User: What surface of ZapA, a cell division protein from Acidobacteriota, does this antibody Fv cover?

Target: MGARSTTTAVEIFGSVYYVRGSDNDGDSLRELASVVDSKMREVAAQVATVDTAKLAVLTALNLADELSRCQKIQEGERDKVREKVRQLTQELQQALRD

Starting design: VH: EVQLVESGGGLVQPGGSLRLSCAASGFLFSLLAMSWVRQAPGKGLEWVSVIYPGGNAFYADSVKGRFTISRHNSKNTLYLQMNSLRAEDTAVYYCARPGPYSGVWGQGTTVTVSS VL: DIVMTQSPSFLSASVGDRVTITCRASQGINSYLAWYQQKPGKAPKLLIYAAALLNSGVPSRFSGSGSGTEFTLTISSLQPEDFATYYCQQYFNPTSYTFGQGTKLEIK

Modelled complex:
Amino acid sequence: MGARSTTTAVEIFGSVYYVRGSDNDGDSLRELASVVDSKMREVAAQVATVDTAKLAVLTALNLADELSRCQKIQEGERDKVREKVRQLTQELQQALRD
Amino acid sequence: EVQLVESGGGLVQPGGSLRLSCAASGFLFSLLAMSWVRQAPGKGLEWVSVIYPGGNAFYADSVKGRFTISRHNSKNTLYLQMNSLRAEDTAVYYCARPGPYSGVWGQGTTVTVSS
Amino acid sequence: DIVMTQSPSFLSASVGDRVTITCRASQGINSYLAWYQQKPGKAPKLLIYAAALLNSGVPSRFSGSGSGTEFTLTISSLQPEDFATYYCQQYFNPTSYTFGQGTKLEIK
């Protein structure tokens, strides 16, 4: 018996979509849909267009920008960890002389 | 599980100020719009304000210029700063997610504006 | 702002009755409409979203219909626990999320 696919209804900017996924994806998909909806509503509040396709593209760009910033922050945190490890290594080496 | 807990209500004189807080947990607070809704004693629900993840905020005409909604995303906390309070601001104040995602509401916090 | 007007403001009905509450928007709001139930001393509970979609855990006797400017909430067979006040809310306008004035449903 293979994995069952299920259909989850999500609402994004007034439109309902039926999305197929595994049995365990429903709540996760609805939460992600609410993130997209919130971003589309924020963009719609800022611009003078009612073109849903344009709003969706602008929303995708905003999400991509946030992803890029998140990846840069992660790289910065890894650099801080690397520097701290280097400092501790140097301190241990000094303590072990003699 | 999603939880919203309001606090900061109390008794205050006309012209006074209060700051309401809403502690959020169990969902992606930093990525979602949040709102305040109030209900005066014996009256209906009145939308007060919404704030979007980017910090853009909008207000009902009845509170514009006196109330400020804000958020601290790393603390998962929503705020409502209320200045120049009037008797008609007396209400239970709820925080909630706006629109179709408002399936979870807090218990509310009571603000009473009286001499 | 988009003004939401509910009708009737007050309704008295018996257990088992079919009850219909209407909500009219001052302009077209597509299907960006939610219905809430509120019992005394409690926070509101979401019943219907997108005009017609039942929220999780809501009994199937509740249904919603409409689009544009006219919307209805129907309870097909009224139960004692349905005594409450009902509100509609539009979420078409991302800068203002106005509610209807409410419909108080009392059970005879």
């Amino acid at each position: 018996m293979g994995a069952r696919s299920t259909t989850t209804a999500v609402e994004i900017f007034g439109s309902v979509y039926y999305v197929r996924g595994s049995d365990n994806d429903g709540d996760s998909l609805r939460e992600l849909a609410s993130v997209v909806d919130s971003k589309m509503r924020e963009v719609a509040a800022q611009v003078a267009t009612v073109d849903t396709a344009k709003l969706a593209v602008l929303t995708a760009l905003n999400l991509a920008d946030e992803l890029s910033r998140c990846q840069k922050i992660q790289e910065g945190e890894r650099d801080k960890v690397r520097e701290k490890v280097r400092q501790l290594t140097q301190e241990l080496q000094q303590a072990l002389r003699d | 599980e999603v939880q919203l807990v309001e606090s900061g209500g109390g008794l205050v004189q006309p012209g006074g100020s209060l700051r309401l807080s809403c502690a959020a947990s169990g969902f992606l607070f930093s990525l979602l719009a949040m709102s305040w809704v109030r209900q005066a004693p014996g009256k209906g629900l009145e939308w007060v304000s919404v704030i979007y993840p980017g910090g853009n905020a909008f207000y009902a005409d009845s509170v514009k210029g006196r109330f400020t909604i804000s958020r601290h995303n790393s603390k998962n906390t929503l705020y409502l700063q209320m200045n120049s309070l009037r008797a008609e601001d007396t209400a239970v104040y709820y925080c909630a997610r706006p629109g179709p995602y408002s399936g979870v509401w807090g218990q509310g916090t009571t603000v009473t504006v009286s001499s | 702002d988009i003004v939401m007007t509910q009708s009737p403001s007050f309704l008295s009905a018996s257990v088992g009755d079919r009850v219909t509450i209407t909500c009219r928007a001052s302009q077209g709001i597509n299907s960006y409409l939610a219905w809430y139930q509120q019992k005394p001393g409690k926070a509101p509970k979401l019943l219907i979203y997108a005009a017609a979609l039942l929220n999780s855990g809501v009994p199937s006797r509740f249904s919603g219909s409409g689009s544009g400017t006219e919307f209805t909430l129907t309870i097909s067979s009224l139960q004692p626990e349905d005594f409450a006040t009902y509100y509609c809310q539009q979420y078409f306008n991302p800068t203002s999320y106005t509610f209807g004035q409410g419909t108080k449903l009392e059970i005879k």

Model: It covers a helical face from ZapA Glu31 to Gln46 and a strand region around Glu11 and Val16. Numbering is sequential along each chain. All structures and binding outcomes here are predicted, not measured.

User: Trial 1 swaps VH Tyr52 to His and Gly54 to Thr. What happens?

Model: Computed binding goes down sharply. Tyr52 originally rests against ZapA Arg41 and Glu42, and Gly54's backbone hydrogen-bonds to that glutamate. The variant has no reliable placement, so its contacts are unknown.

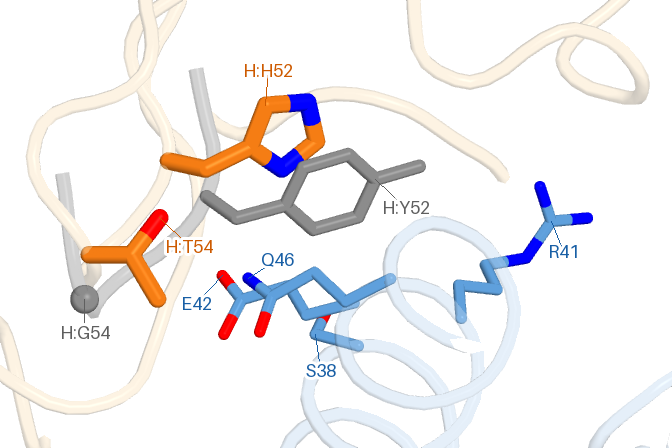
VH Tyr52 to His and Gly54 to Thr, old side chains gray and new orange, with ZapA Arg41 and Glu42 in blue. These views use one predicted model apiece and draw its polar contacts as dashes; some don't hold up in repeat predictions, and the text doesn't count them.

User: And trial 2, VH Leu28 to Arg and Gly54 to Phe?

Model: A large predicted loss, with no dependable pose. The original backbones bond to ZapA Glu31 and Glu42, respectively. Position 54 may have little room for a side chain.

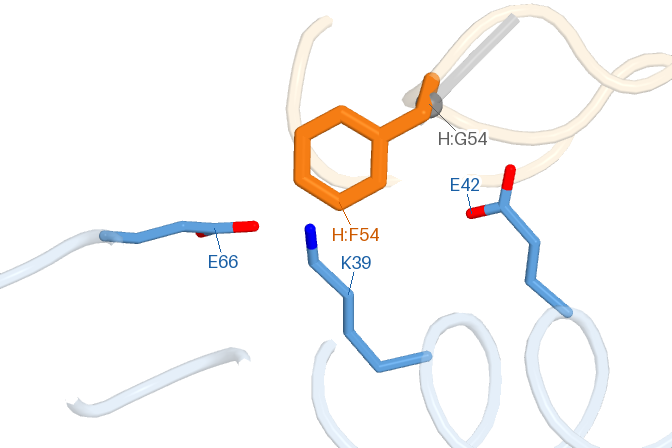
VH Gly54 to Phe, near ZapA Lys39 and Glu42.

User: Trial 3 combines VH Phe27 to Leu, Leu32 to Phe and Gly55 to Pro with VL Pro94 to Arg.

Model: Computed binding falls steeply, and placement is uncertain. Beforehand, VH Leu32 covers ZapA Ser34 and Val35, while VL Pro94 meets ZapA Arg41, Ala44 and Ala45. Larger residues may crowd the helix.

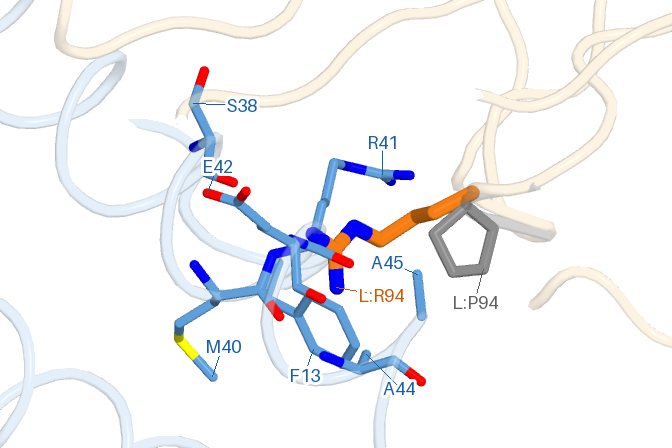
VL Pro94 to Arg, overlaid on the earlier pose near ZapA Arg41 and Ala45.

User: What about trial 4, VH Leu28 to Lys and Tyr52 to Leu?

Model: The predicted loss is large. No clear pose emerges, but leucine lacks the aromatic face that may suit ZapA Arg41.

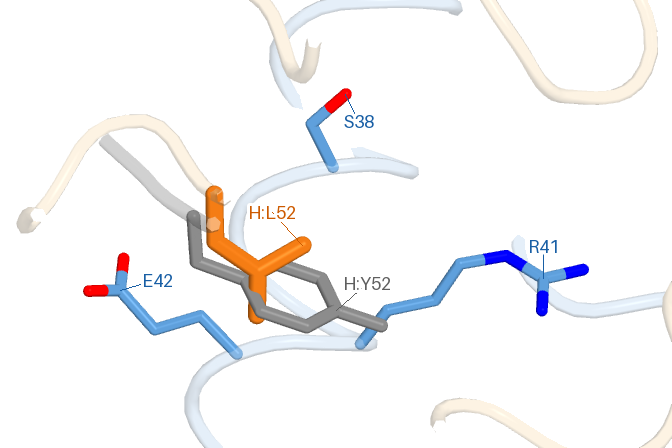
VH Tyr52 to Leu, beside ZapA Arg41 and Glu42.

User: Trial 5 pairs VH Leu31 to Arg with VL Pro94 to Arg.

Model: Computed binding goes far down, leaving the pose unresolved. Both swaps put charge where nonpolar residues touch the helix, around ZapA Val35 and Ala45, which could be costly.

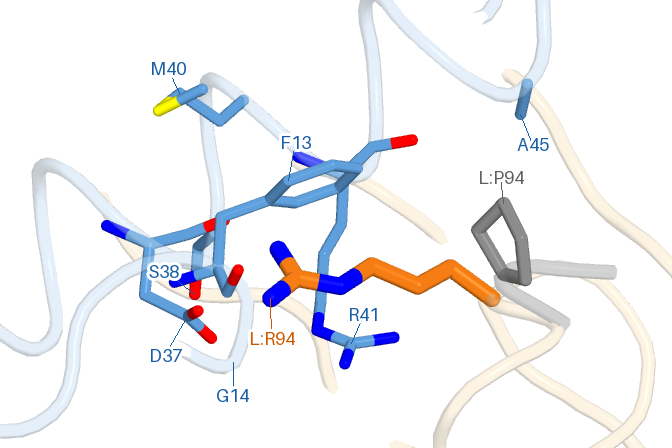
VL Pro94 to Arg, overlaid on the earlier pose near ZapA Arg41 and Ala45.

User: Trial 6 takes VH Tyr101 to Trp and VL Tyr32 to Ala.

Model: Computed binding goes up, making this the best design so far. Trp101 keeps the contact with ZapA Ser34, but the tyrosines' hydrogen bonds to the backbones of ZapA Glu11 and Phe13 disappear, and Ala32 has no stable partner. These contacts don't explain the gain.

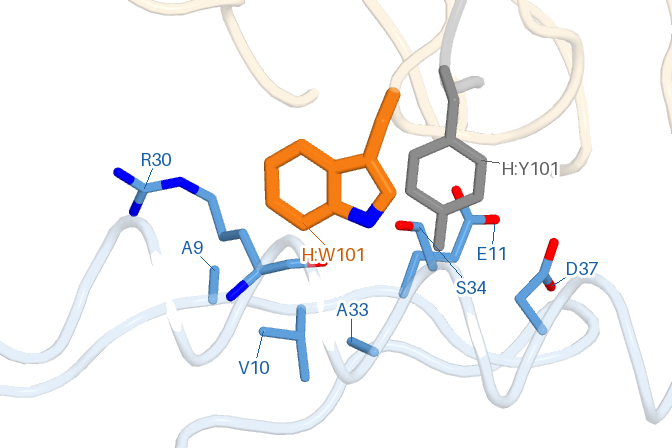
VH Tyr101 to Trp, near ZapA Glu11 and Ser34.

User: From that design, trial 7 swaps VH Leu32 to Phe and Tyr52 to His.

Model: A large predicted loss, without a trustworthy pose. Reshaping contacts at both ZapA Val35 and Arg41 may spoil the fit along the helix.

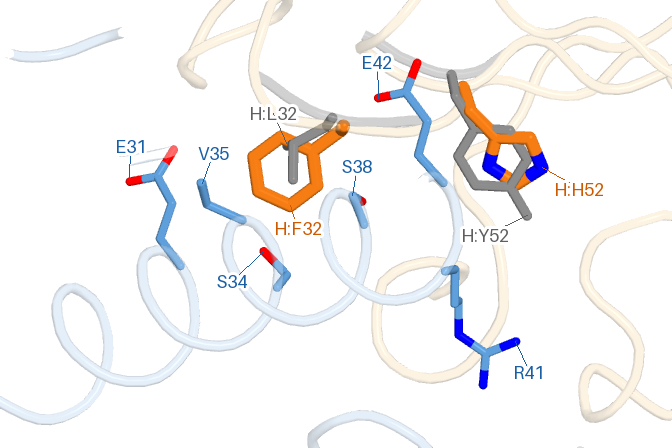
VH Leu32 to Phe and Tyr52 to His, overlaid on the earlier pose near ZapA Val35 and Arg41.

User: And trial 8, VH Phe27 to Pro and Leu28 to Asp?

Model: Computed binding drops heavily. The pose is uncertain, but aspartate could repel ZapA Glu31, which Leu28 contacts, and proline could distort the loop.

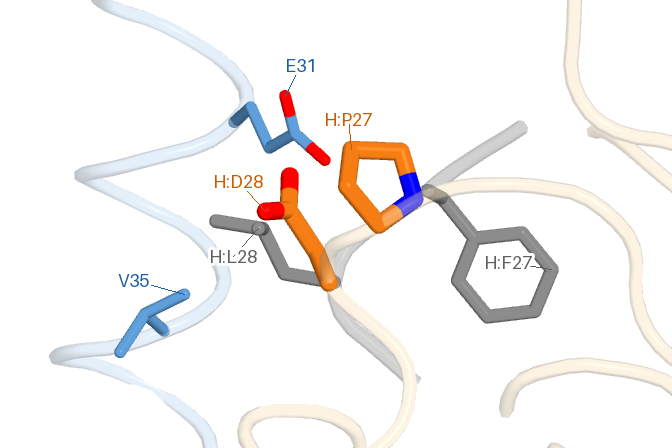
VH Phe27 to Pro and Leu28 to Asp, overlaid on the earlier pose near ZapA Glu31 and Val35.

User: Trial 9 changes VH Leu28 to Tyr and Leu31 to Trp.

Model: Computed binding holds about level, so neither is kept. Tyr28 preserves the contacts with ZapA Glu31, while Trp31 retains ZapA Val35 and reaches Glu66. This edge seems to tolerate bulk without rewarding it.

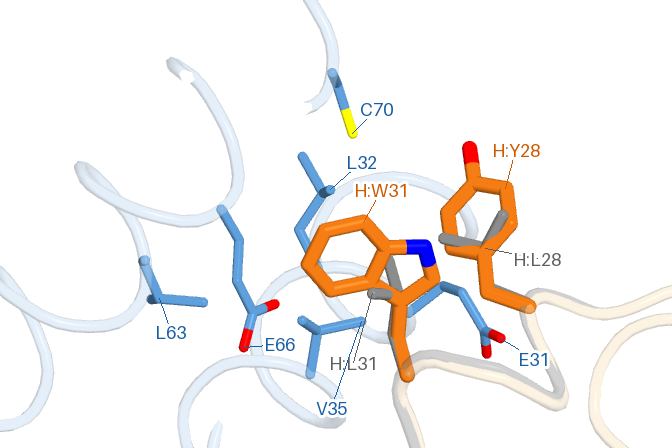
VH Leu28 to Tyr and Leu31 to Trp, near ZapA Glu31, Val35 and Glu66.

User: What of trial 10, VH Tyr52 to Glu and Trp101 to Val?

Model: A steep predicted loss, with no settled placement. The rings against ZapA Arg41 and Ser34 are gone, and the new acid may repel ZapA Glu42.

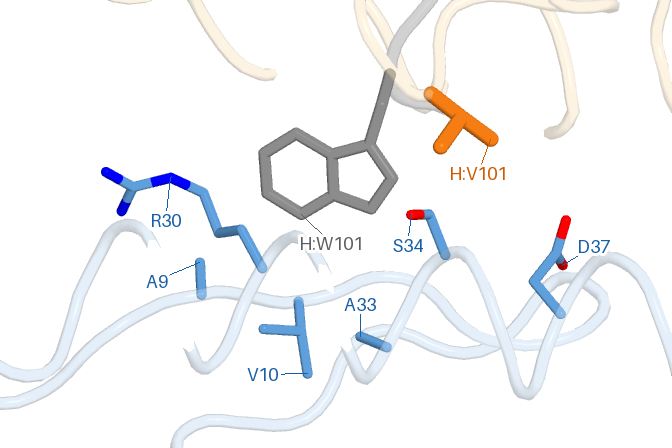
VH Trp101 to Val, overlaid on the earlier pose near ZapA Arg30 and Ser34.

User: Trial 11 makes VH Pro53 to His and Pro100 to Ile, plus VL Ala50 to Asn and Tyr91 to Asp.

Model: Computed binding goes down. His53 trades ZapA Ser38 for Lys39 and Glu66, and Ile100 and Asn50 settle against ZapA Glu11. Asp91 gains a salt bridge to ZapA Arg41 but loses tyrosine's hydrogen bond to Glu11, while VH Arg97 loses its bond to ZapA Ser34. Those losses may outweigh the additions.

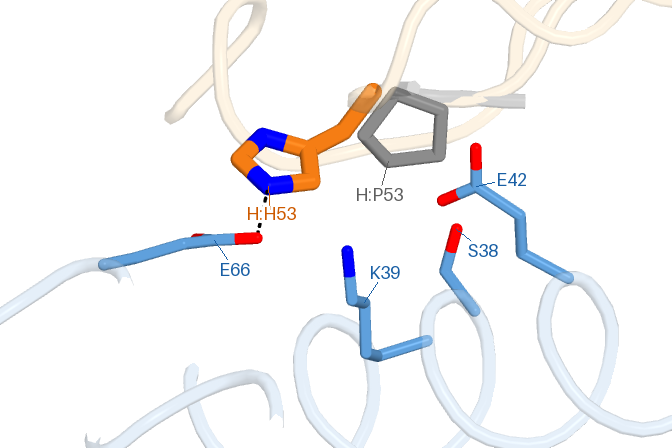
VH Pro53 to His, near ZapA Ser38, Lys39 and Glu66.

User: Trial 12 brings VH Leu28 to Ser and Gly99 to Thr, with VL Thr95 to Arg and Ser96 to Val.

Model: A predicted gain, so all four join the best design so far. Thr99 reaches ZapA Arg41, where glycine has no lasting contact, and the longer Arg95 adds a hydrogen bond to ZapA Ala45's backbone. Either may help. Ser28 keeps only the backbone bond to ZapA Glu31, and Val96 stays out of steady contact.

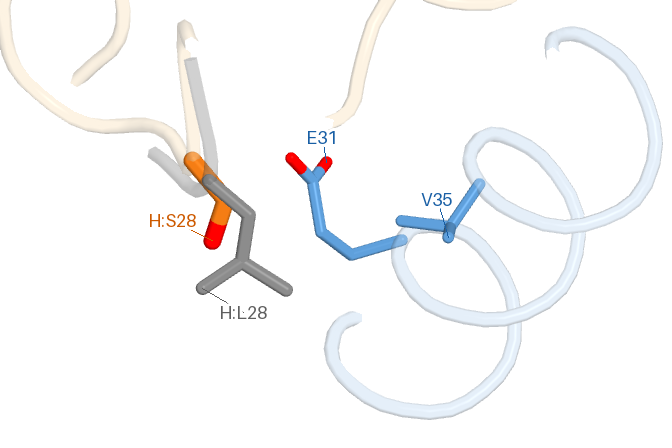
VH Leu28 to Ser, near ZapA Glu31 and Val35.

User: Trial 13 tries VH Pro53 to His and Gly55 to Ala, with VL Tyr49 to Phe and Pro94 to Ile.

Model: Computed binding goes down sharply. Ile94 keeps proline's partners and Phe49 leans on ZapA Glu11, but His53 again leaves ZapA Ser38. VH Ser28, Asn56 and Trp101 lose hydrogen bonds to the helix, suggesting a wider disturbance.

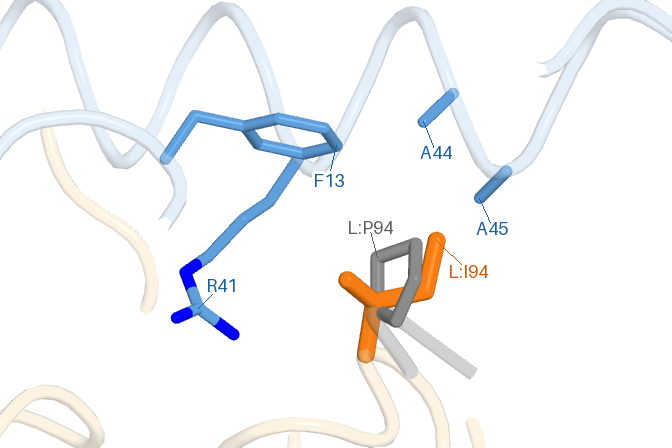
VL Pro94 to Ile, near ZapA Arg41, Ala44 and Ala45.

User: Trial 14 swaps VH Phe27 to Asn and Tyr52 to His, plus VL Leu53 to Tyr and Phe92 to Tyr.

Model: It is a predicted loss. The VL positions keep their partners, but the smaller His52 no longer reaches ZapA Arg41, and VH Asn56 loses its bond to ZapA Glu42. Both could weaken the hold on the helix.

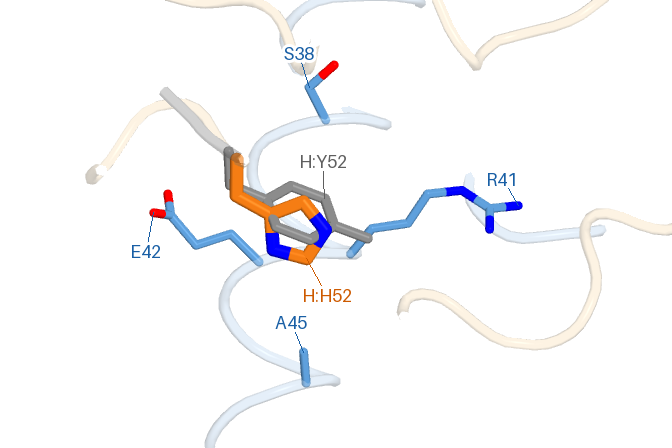
VH Tyr52 to His, beside ZapA Arg41 and Glu42.

User: And trial 15, VH Pro98 to Leu and Pro100 to Gly?

Model: Computed binding goes up, and both enter the best design so far. Neither proline steadily contacts ZapA, nor does Leu98, and Gly100 only grazes it. However, VH Trp101 leaves ZapA Glu11 for Asp27 and Arg30, bonding to the latter's backbone. Removing the prolines may free the loop to reposition that ring.

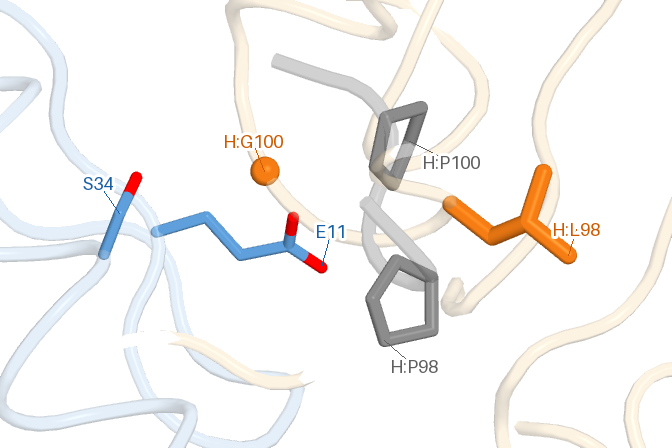
VH Pro98 to Leu and Pro100 to Gly, with the old binder overlaid on the new pose near ZapA Glu11 and Ser34.

User: Trial 16 pairs VH Gly55 to Ser with VL Phe92 to Tyr.

Model: Predicted binding is essentially unchanged, and neither carries forward. Before and after, these positions merely brush ZapA Glu42 and Arg41, so the added hydroxyls apparently contribute little.

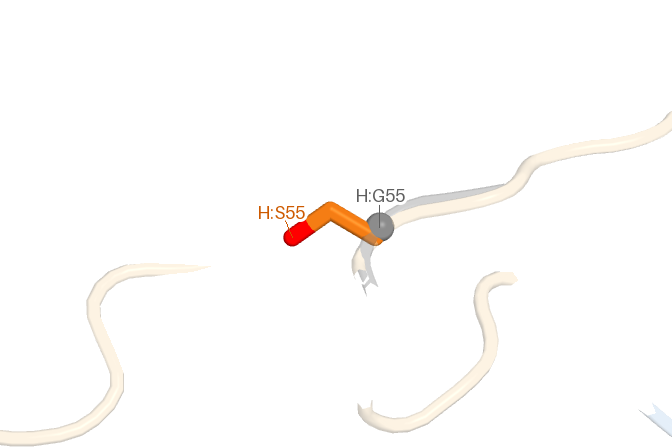
VH Gly55 to Ser, with no ZapA residue close enough to draw.

User: Trial 17 takes VH Tyr52 to Arg and Phe58 to Val.

Model: A large predicted loss, with no credible pose. Arg52 could repel ZapA Arg41, and valine may fall short of ZapA Ala45, which Phe58 covers.

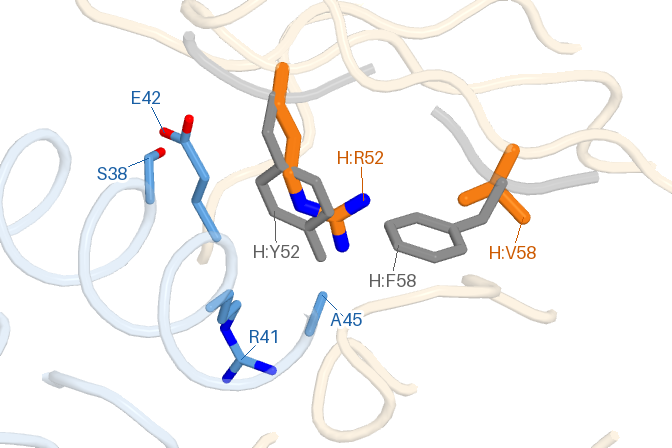
VH Tyr52 to Arg and Phe58 to Val, near ZapA Arg41 and Ala45.

User: Which design comes out best overall?

Model: The one from trial 15, which also carries the swaps from trials 6 and 12. Its computed binding is far above the start's, with moderate confidence in the modelled interface.

Final design: VH: EVQLVESGGGLVQPGGSLRLSCAASGFSFSLLAMSWVRQAPGKGLEWVSVIYPGGNAFYADSVKGRFTISRHNSKNTLYLQMNSLRAEDTAVYYCARLTGWSGVWGQGTTVTVSS VL: DIVMTQSPSFLSASVGDRVTITCRASQGINSALAWYQQKPGKAPKLLIYAAALLNSGVPSRFSGSGSGTEFTLTISSLQPEDFATYYCQQYFNPRVYTFGQGTKLEIK

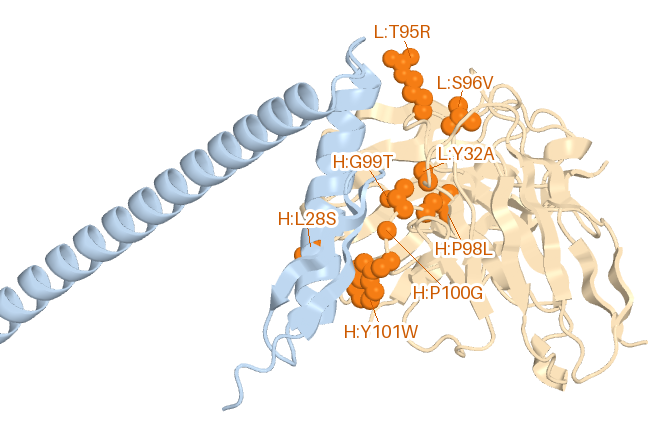
The final complex, with ZapA pale blue, the binder pale orange and side chains changed from the start as orange spheres.

User: What does this target want from a binder?

Model: The predictions favor nonpolar cover along the helix: VH Leu31 and Leu32 at ZapA Val35, and VH Phe58 and VL Pro94 at ZapA Ala45. Aromatic VH Tyr52 and VL Tyr91 meet ZapA Arg41, with Tyr91 also bonding to ZapA Glu11. Small VH Gly54 and polar Asn56 supply hydrogen bonds to ZapA Glu42.

They also favor VH Trp101 near ZapA Arg30 on a loop without its prolines, VH Thr99 beside ZapA Arg41, and VL Arg95 reaching the target's backbone. They disfavor replacing VH Tyr52, Pro53 or Gly54, replacing VL Pro94, or enlarging VH Leu32. Since every trial combines swaps, each single-position preference remains an inference.